Designing an antibody Fv against a phasin helical surface

How can an antibody hold a helical surface where oily and charged side chains lie side by side? This site on a phasin domain-containing protein from Gammaproteobacteria mixes phenylalanine and methionine with acidic, basic and small polar residues. Covering nonpolar groups is generally favorable, but taking water away from a charge is costly unless a partner replaces it.

Every structure and binding outcome here is computed rather than measured.

Target sequence: MFEKMMTDMQAMMKPYQENLGGKQFQPISNLMILQAKTLEKLGSEQTRFYTECVEAITKQVENITKTTDKSKLQEAQVNFAQDMQSRVSRLFKTNMDIITEARENATSEVEALKTQAKAKA

Starting design: VH: QVQLQESGPGLVAPSQSLSITCTVSGFSLSKYKVNWVRQPPGKGLEWLGMIYKGGGAAYNSALKSRLSISKDNSKSQVFLKMNSLHTDDTARYYCARQKGSYLGYWGQGTTLTVSS VL: DIVLTQSPASLSASVGETVTITCRASGNVGFSLAWYQQKQGKSPQLLVYYAFILEDGVPSRFSGSGSGTQYSLKINSLQPEDFGSYYCQHDDGDSLTFGGGTKLEIK

Folding the sequences together gives this model.
């Protein structure tokens, strides 16, 4: 879905690249592709998080229905809460890593534009 | 195993130049930024500069006229050069790998003494 | 051009005590703040990143908190191995900044 949208945007930009001296638009096209890839990574991680949480919840429900020992049920609930906290922390870390890398890559594309502008001057 | 190791001259006279090499293993310099940080004896950490994945560099603004950072991806080496050394440049010099906004892996550091 | 001001500059505490070290930023740093521990004669080691996430292997008695311009590292139930120097750090994409450090000494 995101890949189709980005492919369509790149196809729309191609005539301008070819007609206006391609190199001037390459860093701009790369920034648009970078934004699309960043959104795809974030969406993929959100989907994975959701799927893993549903699986963990399903397993916890099974543990609850099979276990009658109050002590074992309390231990299972504590372990489940800790597991869910860990999953939330991991998602936040992954999202921050993705966003930070995207910012770094965008900075590199902006520096490429500045270098191209200086070379033409 | 991610590792970084600094090597440098140890002792240098004032007004000369410093060249320190950071040799890395367990990761590609094309995928991670590397930072240079120094620590004068008994003092805190001072960021010197970094090299981006693509080979560009950024520098501490107070030192940038004297600093040059480069790398050789095929040799897994990052180079720090500093000109016009002063005795105040006496410090332990570290390289560190950056991921996200943090430095997870540090070299052991190499000591530079600037003395006549 | 963010400046990080750590306080206190030095701190004496006994084993078993709880201590808090603060890092004040001159502008909003968001979640781009990390904490490092440095023991005498050793390289710095990452403790906390993105303001509150513990690095793998760091004991749970360490915790980071804060937002905007005010951040804290809290150490519960101090152990003998916790004494050393602590630094906060911010990354704005083009440069890194370290706080001035906090030396934690045994009382």
């Amino acid at each position: 879905m995101f890949e189709k949208m980005m492919t369509d945007m790149q196809a729309m930009m191609k005539p301008y690249q070819e007609n206006l001296g391609g190199k001037q638009f390459q860093p701009i096209s790369n920034l648009m592709i970078l934004q699309a890839k960043t959104l795809e990574k974030l969406g993929s991680e959100q989907t994975r998080f959701y799927t893993e949480c549903v699986e963990a919840i399903t397993k916890q429900v099974e543990n609850i229905t099979k276990t009658t020992d109050k002590s074992k049920l309390q231990e299972a609930q504590v372990n489940f809460a800790q597991d869910m906290q860990s999953r939330v922390s991991r998602l936040f870390k992954t999202n921050m890593d993705i966003i930070t890398e995207a910012r770094e890559n965008a900075t590199s594309e902006v520096e490429a534009l500045k270098t191209q502008a200086k070379a033409k001057a | 195993q991610v590792q970084l190791q600094e090597s440098g001259p140890g002792l240098v006279a004032p007004s000369q130049s410093l060249s320190i090499t950071c040799t890395v293993s367990g990761f590609s310099l094309s995928k991670y930024k590397v930072n240079w940080v120094r620590q004068p004896p008994g003092k805190g950490l001072e960021w010197l500069g970094m090299i981006y994945k693509g080979g560009g560099a950024a520098y501490n603004s107070a030192l940038k006229s004297r600093l040059s950072i480069s790398k050789d991806n095929s040799k897994s080496q990052v180079f720090l050069k500093m000109n016009s050394l002063h005795t105040d440049d006496t410090a332990r010099y570290y390289c560190a790998r950056q991921k996200g906004s943090y430095l997870g892996y540090w070299g052991q550091g190499t000591t530079l003494t600037v003395s006549s | 051009d963010i400046v990080l001001t750590q306080s206190p500059a030095s701190l004496s505490a006994s084993v078993g005590e709880t201590v808090t070290i603060t890092c004040r930023a001159s502008g909003n740093v968001g979640f781009s703040l990390a904490w490092y521990q440095q023991k005498q004669g050793k390289s710095p080691q990452l403790l906390v990143y993105y303001a509150f996430i513990l690095e793998d292997g760091v004991p749970s008695r360490f915790s980071g908190s804060g937002s905007g311009t005010q951040y804290s590292l809290k150490i519960n139930s101090l152990q003998p191995e916790d004494f050393g120097s602590y630094y906060c750090q911010h990354d704005d994409g083009d440069s890194l900044t370290f706080g001035g450090g906090t030396k934690l000494e045994i009382k």

The prefixes H: and L: mark the binder's heavy and light chains, and unprefixed residues belong to the target. Numbering runs sequentially along each chain. Each trial alters the parent, meaning the best design so far. The first parent is the starting design, which has no reliably predicted position on the target.

Trial 1. What happens with H:K99Y/L:Y49W, which puts tyrosine in CDR-H3 and enlarges a framework aromatic ring?

Result: Predicted binding is reduced, and the parent stays. Neither design is placed with confidence, so contacts cannot explain the difference.

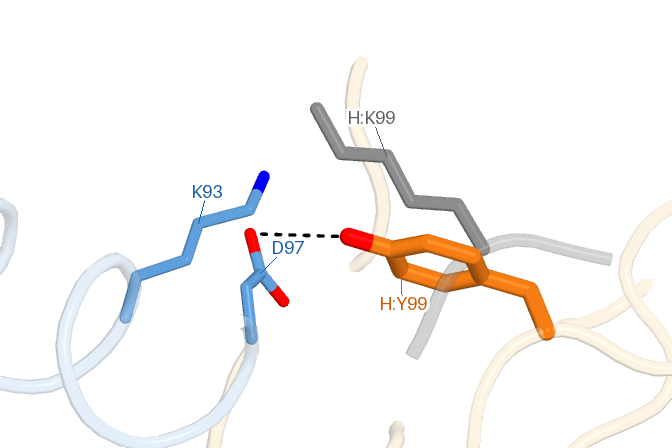
H:K99Y is shown near target K93 and D97, with the old side chain gray, the new one orange and target residues blue. Dashes in these pictures mark polar contacts in a single prediction; only those that persist from model to model count as bonds in the text.

Trial 2. How does H:Y52H/L:Y50R/L:I53F/L:D92E fare, with replacements across CDR-H2, CDR-L2 and CDR-L3?

Result: It comes out behind in the prediction and is dropped. Ring sizes and charge change together, and with the binding position still uncertain, no single replacement can be blamed.

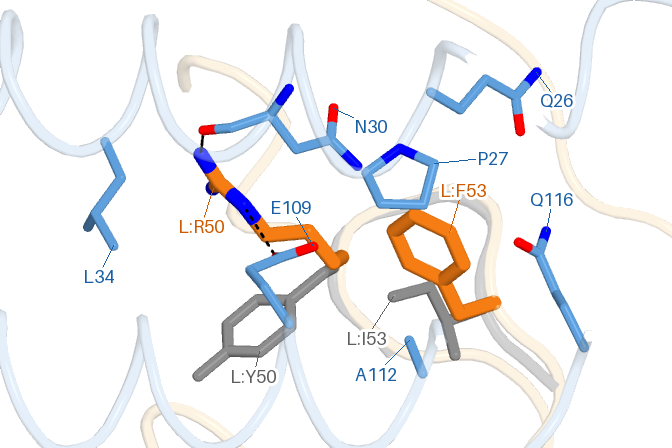
L:Y50R/L:I53F is shown with target residues including Q26, N30, L34 and E109, the old binder overlaid on the new pose.

Trial 3. What does L:G30F do by putting a large ring in place of a CDR-L1 glycine?

Result: Predicted binding is improved, and this becomes the parent. The binder now has a defined pose, in which L:F30 only grazes M96. So light a contact hardly explains the gain; losing a flexible glycine may also steady the loop.

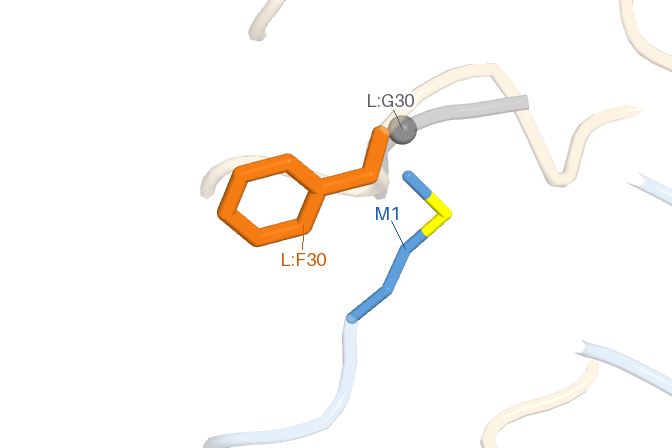
L:G30F is shown near target M1, the old binder overlaid on the new pose.

Trial 4. Next door in CDR-L1, what follows when L:F31I exchanges a ring for a branched hydrocarbon?

Result: The modelled interaction gets much weaker, so L:F31 stays. Its ring rests against F92 in the parent, whereas the isoleucine variant cannot be placed reliably. Hydrophobicity alone seems insufficient here.

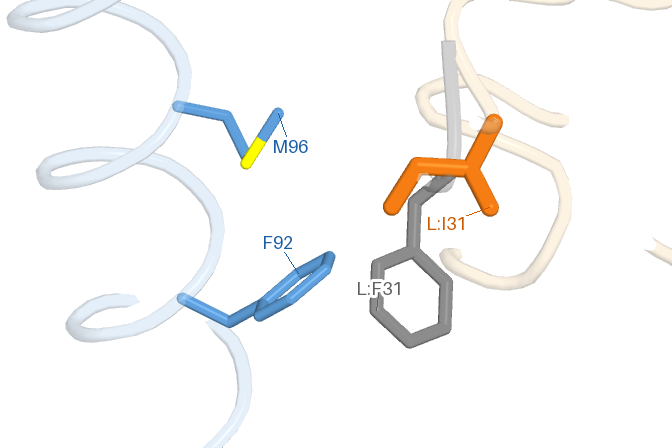
L:F31I is shown beside target F92 and M96.

Trial 5. What about L:F31G, which removes that side chain?

Result: This is computed to be strongly unfavorable and is discarded. Glycine offers nothing to pack against F92, and the pose becomes uncertain. Together with the isoleucine result, this suggests a need for a broad, flat ring.

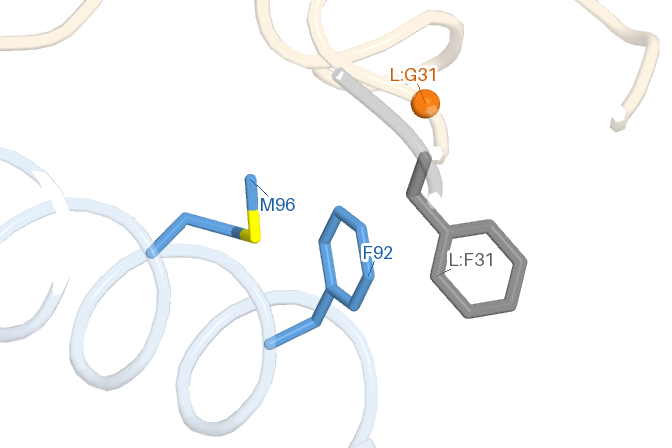
L:F31G is shown beside target F92 and M96.

Trial 6. How does H:G100K, adding a long, positive side chain to CDR-H3, affect the design?

Result: It comes out ahead in the prediction and is carried forward. Glycine only skims T100 and E104, while lysine packs against D97 and T100. The added packing, perhaps helped by the negative charge of D97, apparently outweighs a lost salt bridge between H:K33 and E104.

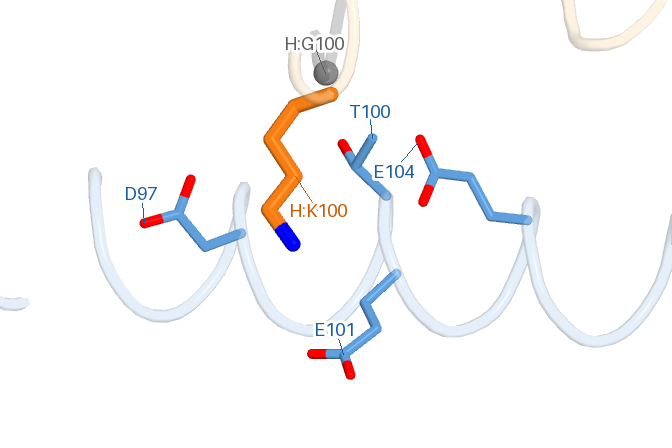
H:G100K is shown with target D97, T100, E101 and E104.

Trial 7. What comes of H:G56R/H:S101G/L:Y50F/L:I53R, which adds arginines to CDR-H2 and CDR-L2 and removes hydroxyls from CDR-H3 and CDR-L2?

Result: Predicted binding is far weaker, and the parent stands. The variant has no dependable pose. In the parent, H:S101 hydrogen bonds to R103 and L:Y50 to D97, while L:I53 lies against F92 and H:G56 brushes E111. Losing the hydroxyls or putting charge beside F92 could each be costly, but their effects are not separated.

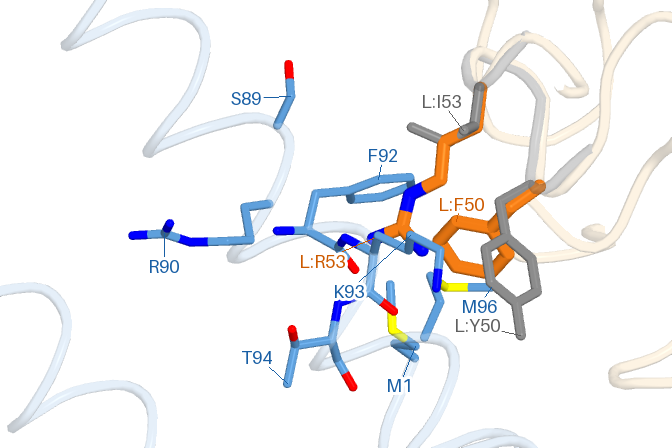
L:Y50F/L:I53R is shown near target S89, F92, K93 and M96, the variant overlaid on the earlier pose.

Trial 8. What is the effect of H:K33G/L:F31I/L:Y49D/L:D91S, spanning CDR-H1, CDR-L1, the light framework and CDR-L3?

Result: The variant falls far behind in the prediction and is set aside. Its placement is uncertain. It gives up the L:F31 ring on M1, F92 and M96, the L:Y49 ring on K93, the L:D91 salt bridge to R103, and a faint contact of H:K33 with E104. L:F31I alone is already very damaging, so the others' share is unknown.

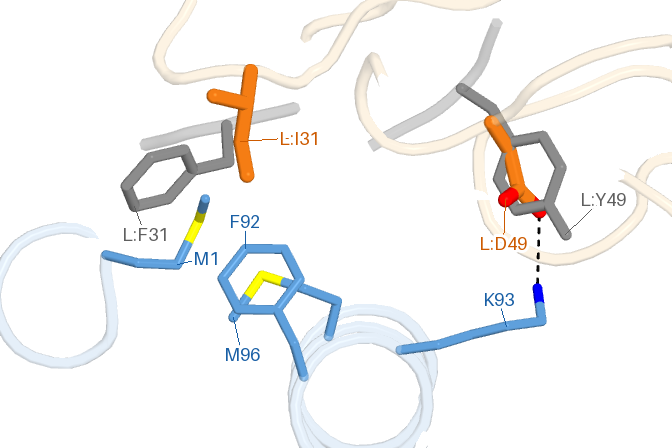
L:F31I/L:Y49D is shown with target M1, F92, K93 and M96.

Trial 9. What if H:K100T puts a short, neutral side chain in CDR-H3?

Result: Predicted binding is essentially unchanged, and the parent keeps lysine. Threonine still packs on T100, though the D97 contact and the hydrogen bond from H:S101 to R103 disappear. Positive charge therefore seems dispensable at this position.

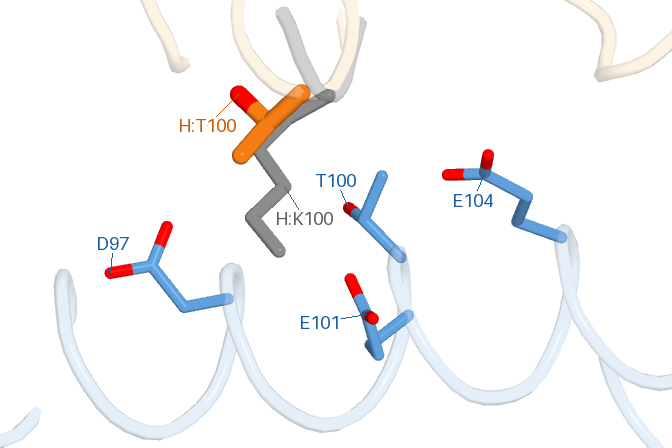
H:K100T is shown with target D97, T100, E101 and E104.

Trial 10. How does the design respond to H:K33P/L:V29A/L:F31M/L:F52D, in CDR-H1, CDR-L1 and CDR-L2?

Result: Predicted binding is sharply reduced, and nothing is kept. No clear pose emerges. In the parent, H:K33 and L:V29 make only glancing contact with E104 and K4, respectively, but L:F31 and L:F52 both press against F92. Trading those rings for a flexible chain and a carboxylate is a plausible cause, although proline could also distort CDR-H1.

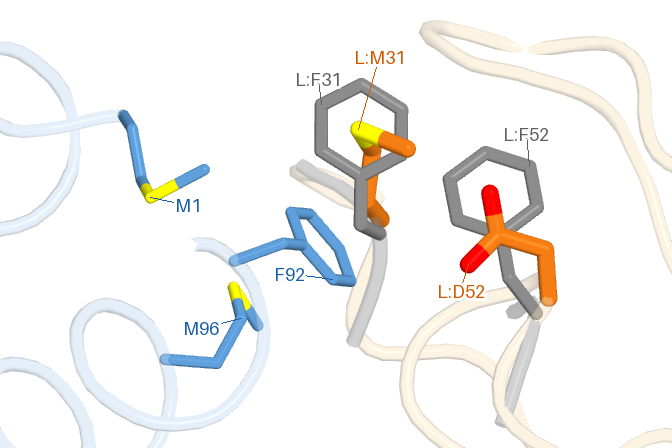
L:F31M/L:F52D is shown near target M1, F92 and M96, the variant overlaid on the earlier pose.

Trial 11. What does H:K99E/L:S32V/L:I53M/L:G93V bring, reversing a CDR-H3 charge and placing a nonpolar residue in each light-chain CDR?

Result: The modelled interaction gets stronger, and all these replacements enter the parent. L:M53 keeps isoleucine's contact with F92 and also reaches K93. L:V93 packs against R103 and T107, which glycine scarcely meets. L:V32, like serine, only brushes M96 and R103, and neither H:K99 nor H:E99 has a lasting target contact.

Fuller light-chain packing may explain the gain, though no replacement is isolated. Meanwhile, H:Y52 loses its packing on E111, H:K100 its packing on T100, and H:S101 its hydrogen bond to R103.

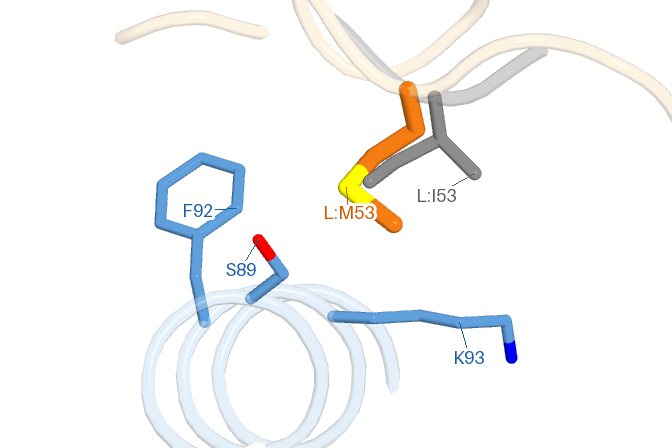
L:I53M is shown with target S89, F92 and K93.

Trial 12. What happens when H:S101T/L:F52L adds a methyl group in CDR-H3 and swaps a CDR-L2 ring for leucine?

Result: The pair is computed to be favorable and is retained. H:T101 packs against T100, which serine only grazes, and L:L52 preserves the contact with F92. The methyl may fill a small gap, and a ring appears unnecessary at L:52, but either change could supply the gain.

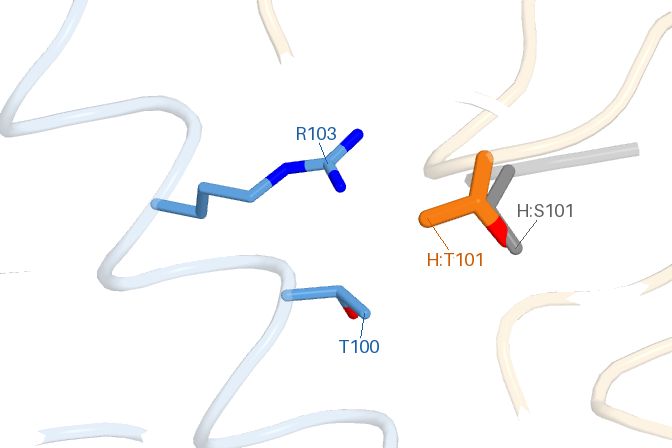
H:S101T is shown with target T100 and R103.

Trial 13. How does H:Y52R/L:D92E/L:D94L/L:S95A fare, adding a positive charge to CDR-H2 and reworking CDR-L3?

Result: Predicted binding is stronger, making this the parent. Where H:Y52 packs on T107, H:R52 forms a salt bridge with E104 and a hydrogen bond to S108. L:D94 has no persistent contact, but L:L94 lies against T107 and E111. L:E92 just reaches R103, unlike aspartate, and position L:95 remains without a steady partner.

Elsewhere, L:V93 gains packing on E104, while H:K53 loses its salt bridge to that residue. Adding a base and removing an acid plausibly suits this glutamate-bearing stretch, though the credit belongs to the group.

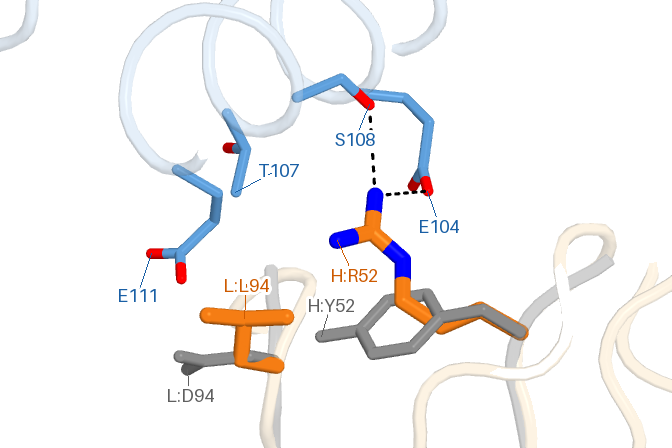
H:Y52R/L:D94L is shown with target E104, T107, S108 and E111, the old binder overlaid on the new pose.

Trial 14. What follows from H:K100L/L:F30L/L:L52F/L:E92D, which puts leucines in CDR-H3 and CDR-L1 and restores starting residues in CDR-L2 and CDR-L3?

Result: It comes out far behind in the prediction and is not adopted. The binder takes a different pose. H:L100 meets N30, N105 and E109 instead of D97 and T100, L:L30 moves from K4 and D8 to M6, K37 and E40, and L:F52 leaves F92 for Q17. L:D92 leaves R103 and forms salt bridges with K37 and K41, but sits near the like charge of E40. These contacts apparently cannot replace the former interface, and they do not reveal which replacement causes the move.

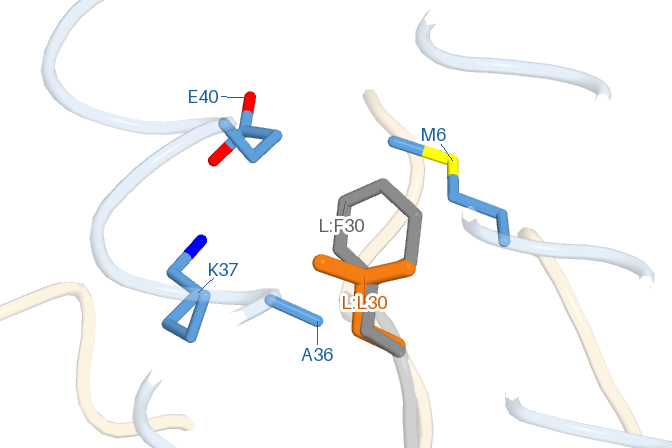
L:F30L is shown with target M6, A36, K37 and E40, the old binder overlaid on the new pose.

Trial 15. What does L:F30N do by placing a small polar amide in CDR-L1?

Result: Predicted binding stays about level, so the parent remains. L:F30 packs against K4 and D8, whereas asparagine lightly touches A11, M12, P15 and M96. The ring thus seems optional, which fits the idea that the earlier gain comes partly from replacing glycine.

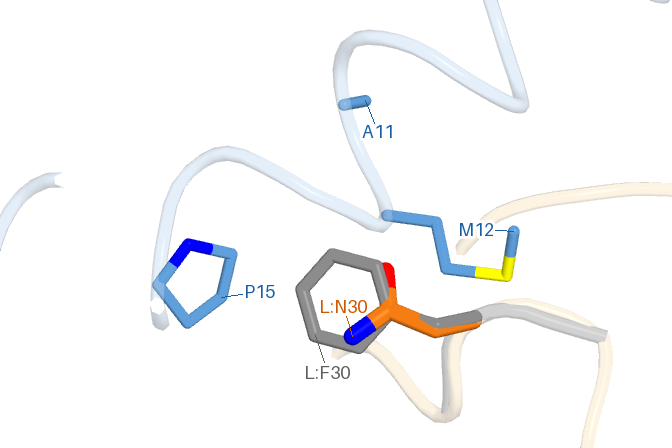
L:F30N is shown with target A11, M12 and P15, the old binder overlaid on the new pose.

Trial 16. What about L:F30Y/L:L94I, adding a hydroxyl in CDR-L1 and moving a side-chain branch in CDR-L3?

Result: The modelled interaction gets far weaker, and the parent is kept. L:Y30 gives up K4 and D8 and merely skims M96, while L:I94 loses E111 and hardly reaches T107. Also lost are the H:R52 hydrogen bond to S108, the L:Y50 packing on D97 and the L:D91 salt bridge to R103. These modest changes seem to shift the whole interface, though either or both could be responsible.

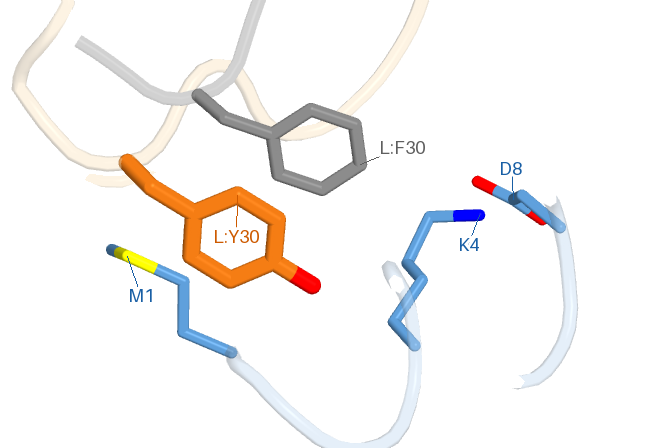
L:F30Y is shown with target M1, K4 and D8.

The best design overall comes from trial 13. It carries H:Y52R/H:K99E/H:G100K/H:S101T and L:G30F/L:S32V/L:F52L/L:I53M/L:D92E/L:G93V/L:D94L/L:S95A. Its predicted binding is far stronger than the starting design's, and its interface is modelled with confidence.

Final design: VH: QVQLQESGPGLVAPSQSLSITCTVSGFSLSKYKVNWVRQPPGKGLEWLGMIRKGGGAAYNSALKSRLSISKDNSKSQVFLKMNSLHTDDTARYYCARQEKTYLGYWGQGTTLTVSS VL: DIVLTQSPASLSASVGETVTITCRASGNVFFVLAWYQQKQGKSPQLLVYYALMLEDGVPSRFSGSGSGTQYSLKINSLQPEDFGSYYCQHDEVLALTFGGGTKLEIK

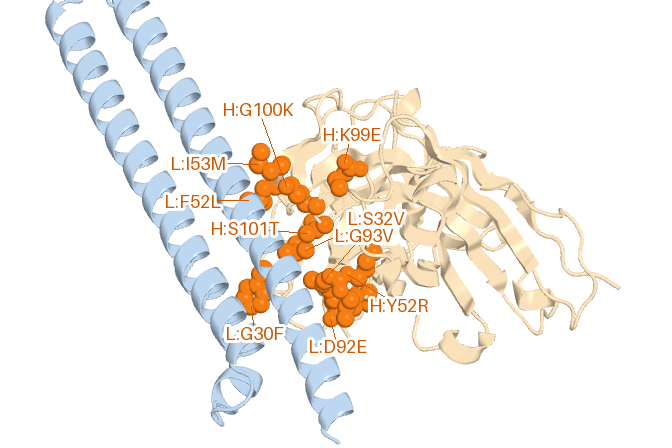
The whole final complex is shown with the target pale blue, the binder pale orange and side chains that differ from the start as orange spheres.

What, then, does this target want? The predictions favor nonpolar cover around F92, K93 and M96. The clearest preference is phenylalanine at L:31, against M1, F92 and M96. Nearby, L:L52 and L:M53 cover F92, L:Y49 rests on K93, and L:Y50 combines ring packing with hydrogen bonds to D97 and T100.

Farther along the helix, the favored design pairs opposite charges: L:D91 with R103, and H:K33 and H:R52 with E104. Compact side chains pack around them, with H:T101 on T100, L:V93 on R103, E104 and T107, and L:L94 on T107 and E111. Support for these choices comes from contacts and grouped replacements. Positions L:30 and H:100 do better with a side chain than with glycine, yet each accepts more than one kind.

The predictions argue against removing the L:31 ring and, less directly, against placing charges beside F92 or removing the polar partners of D97 and R103. They also disfavor L:F30Y/L:L94I, a reminder that chemically similar side chains need not fit the same space.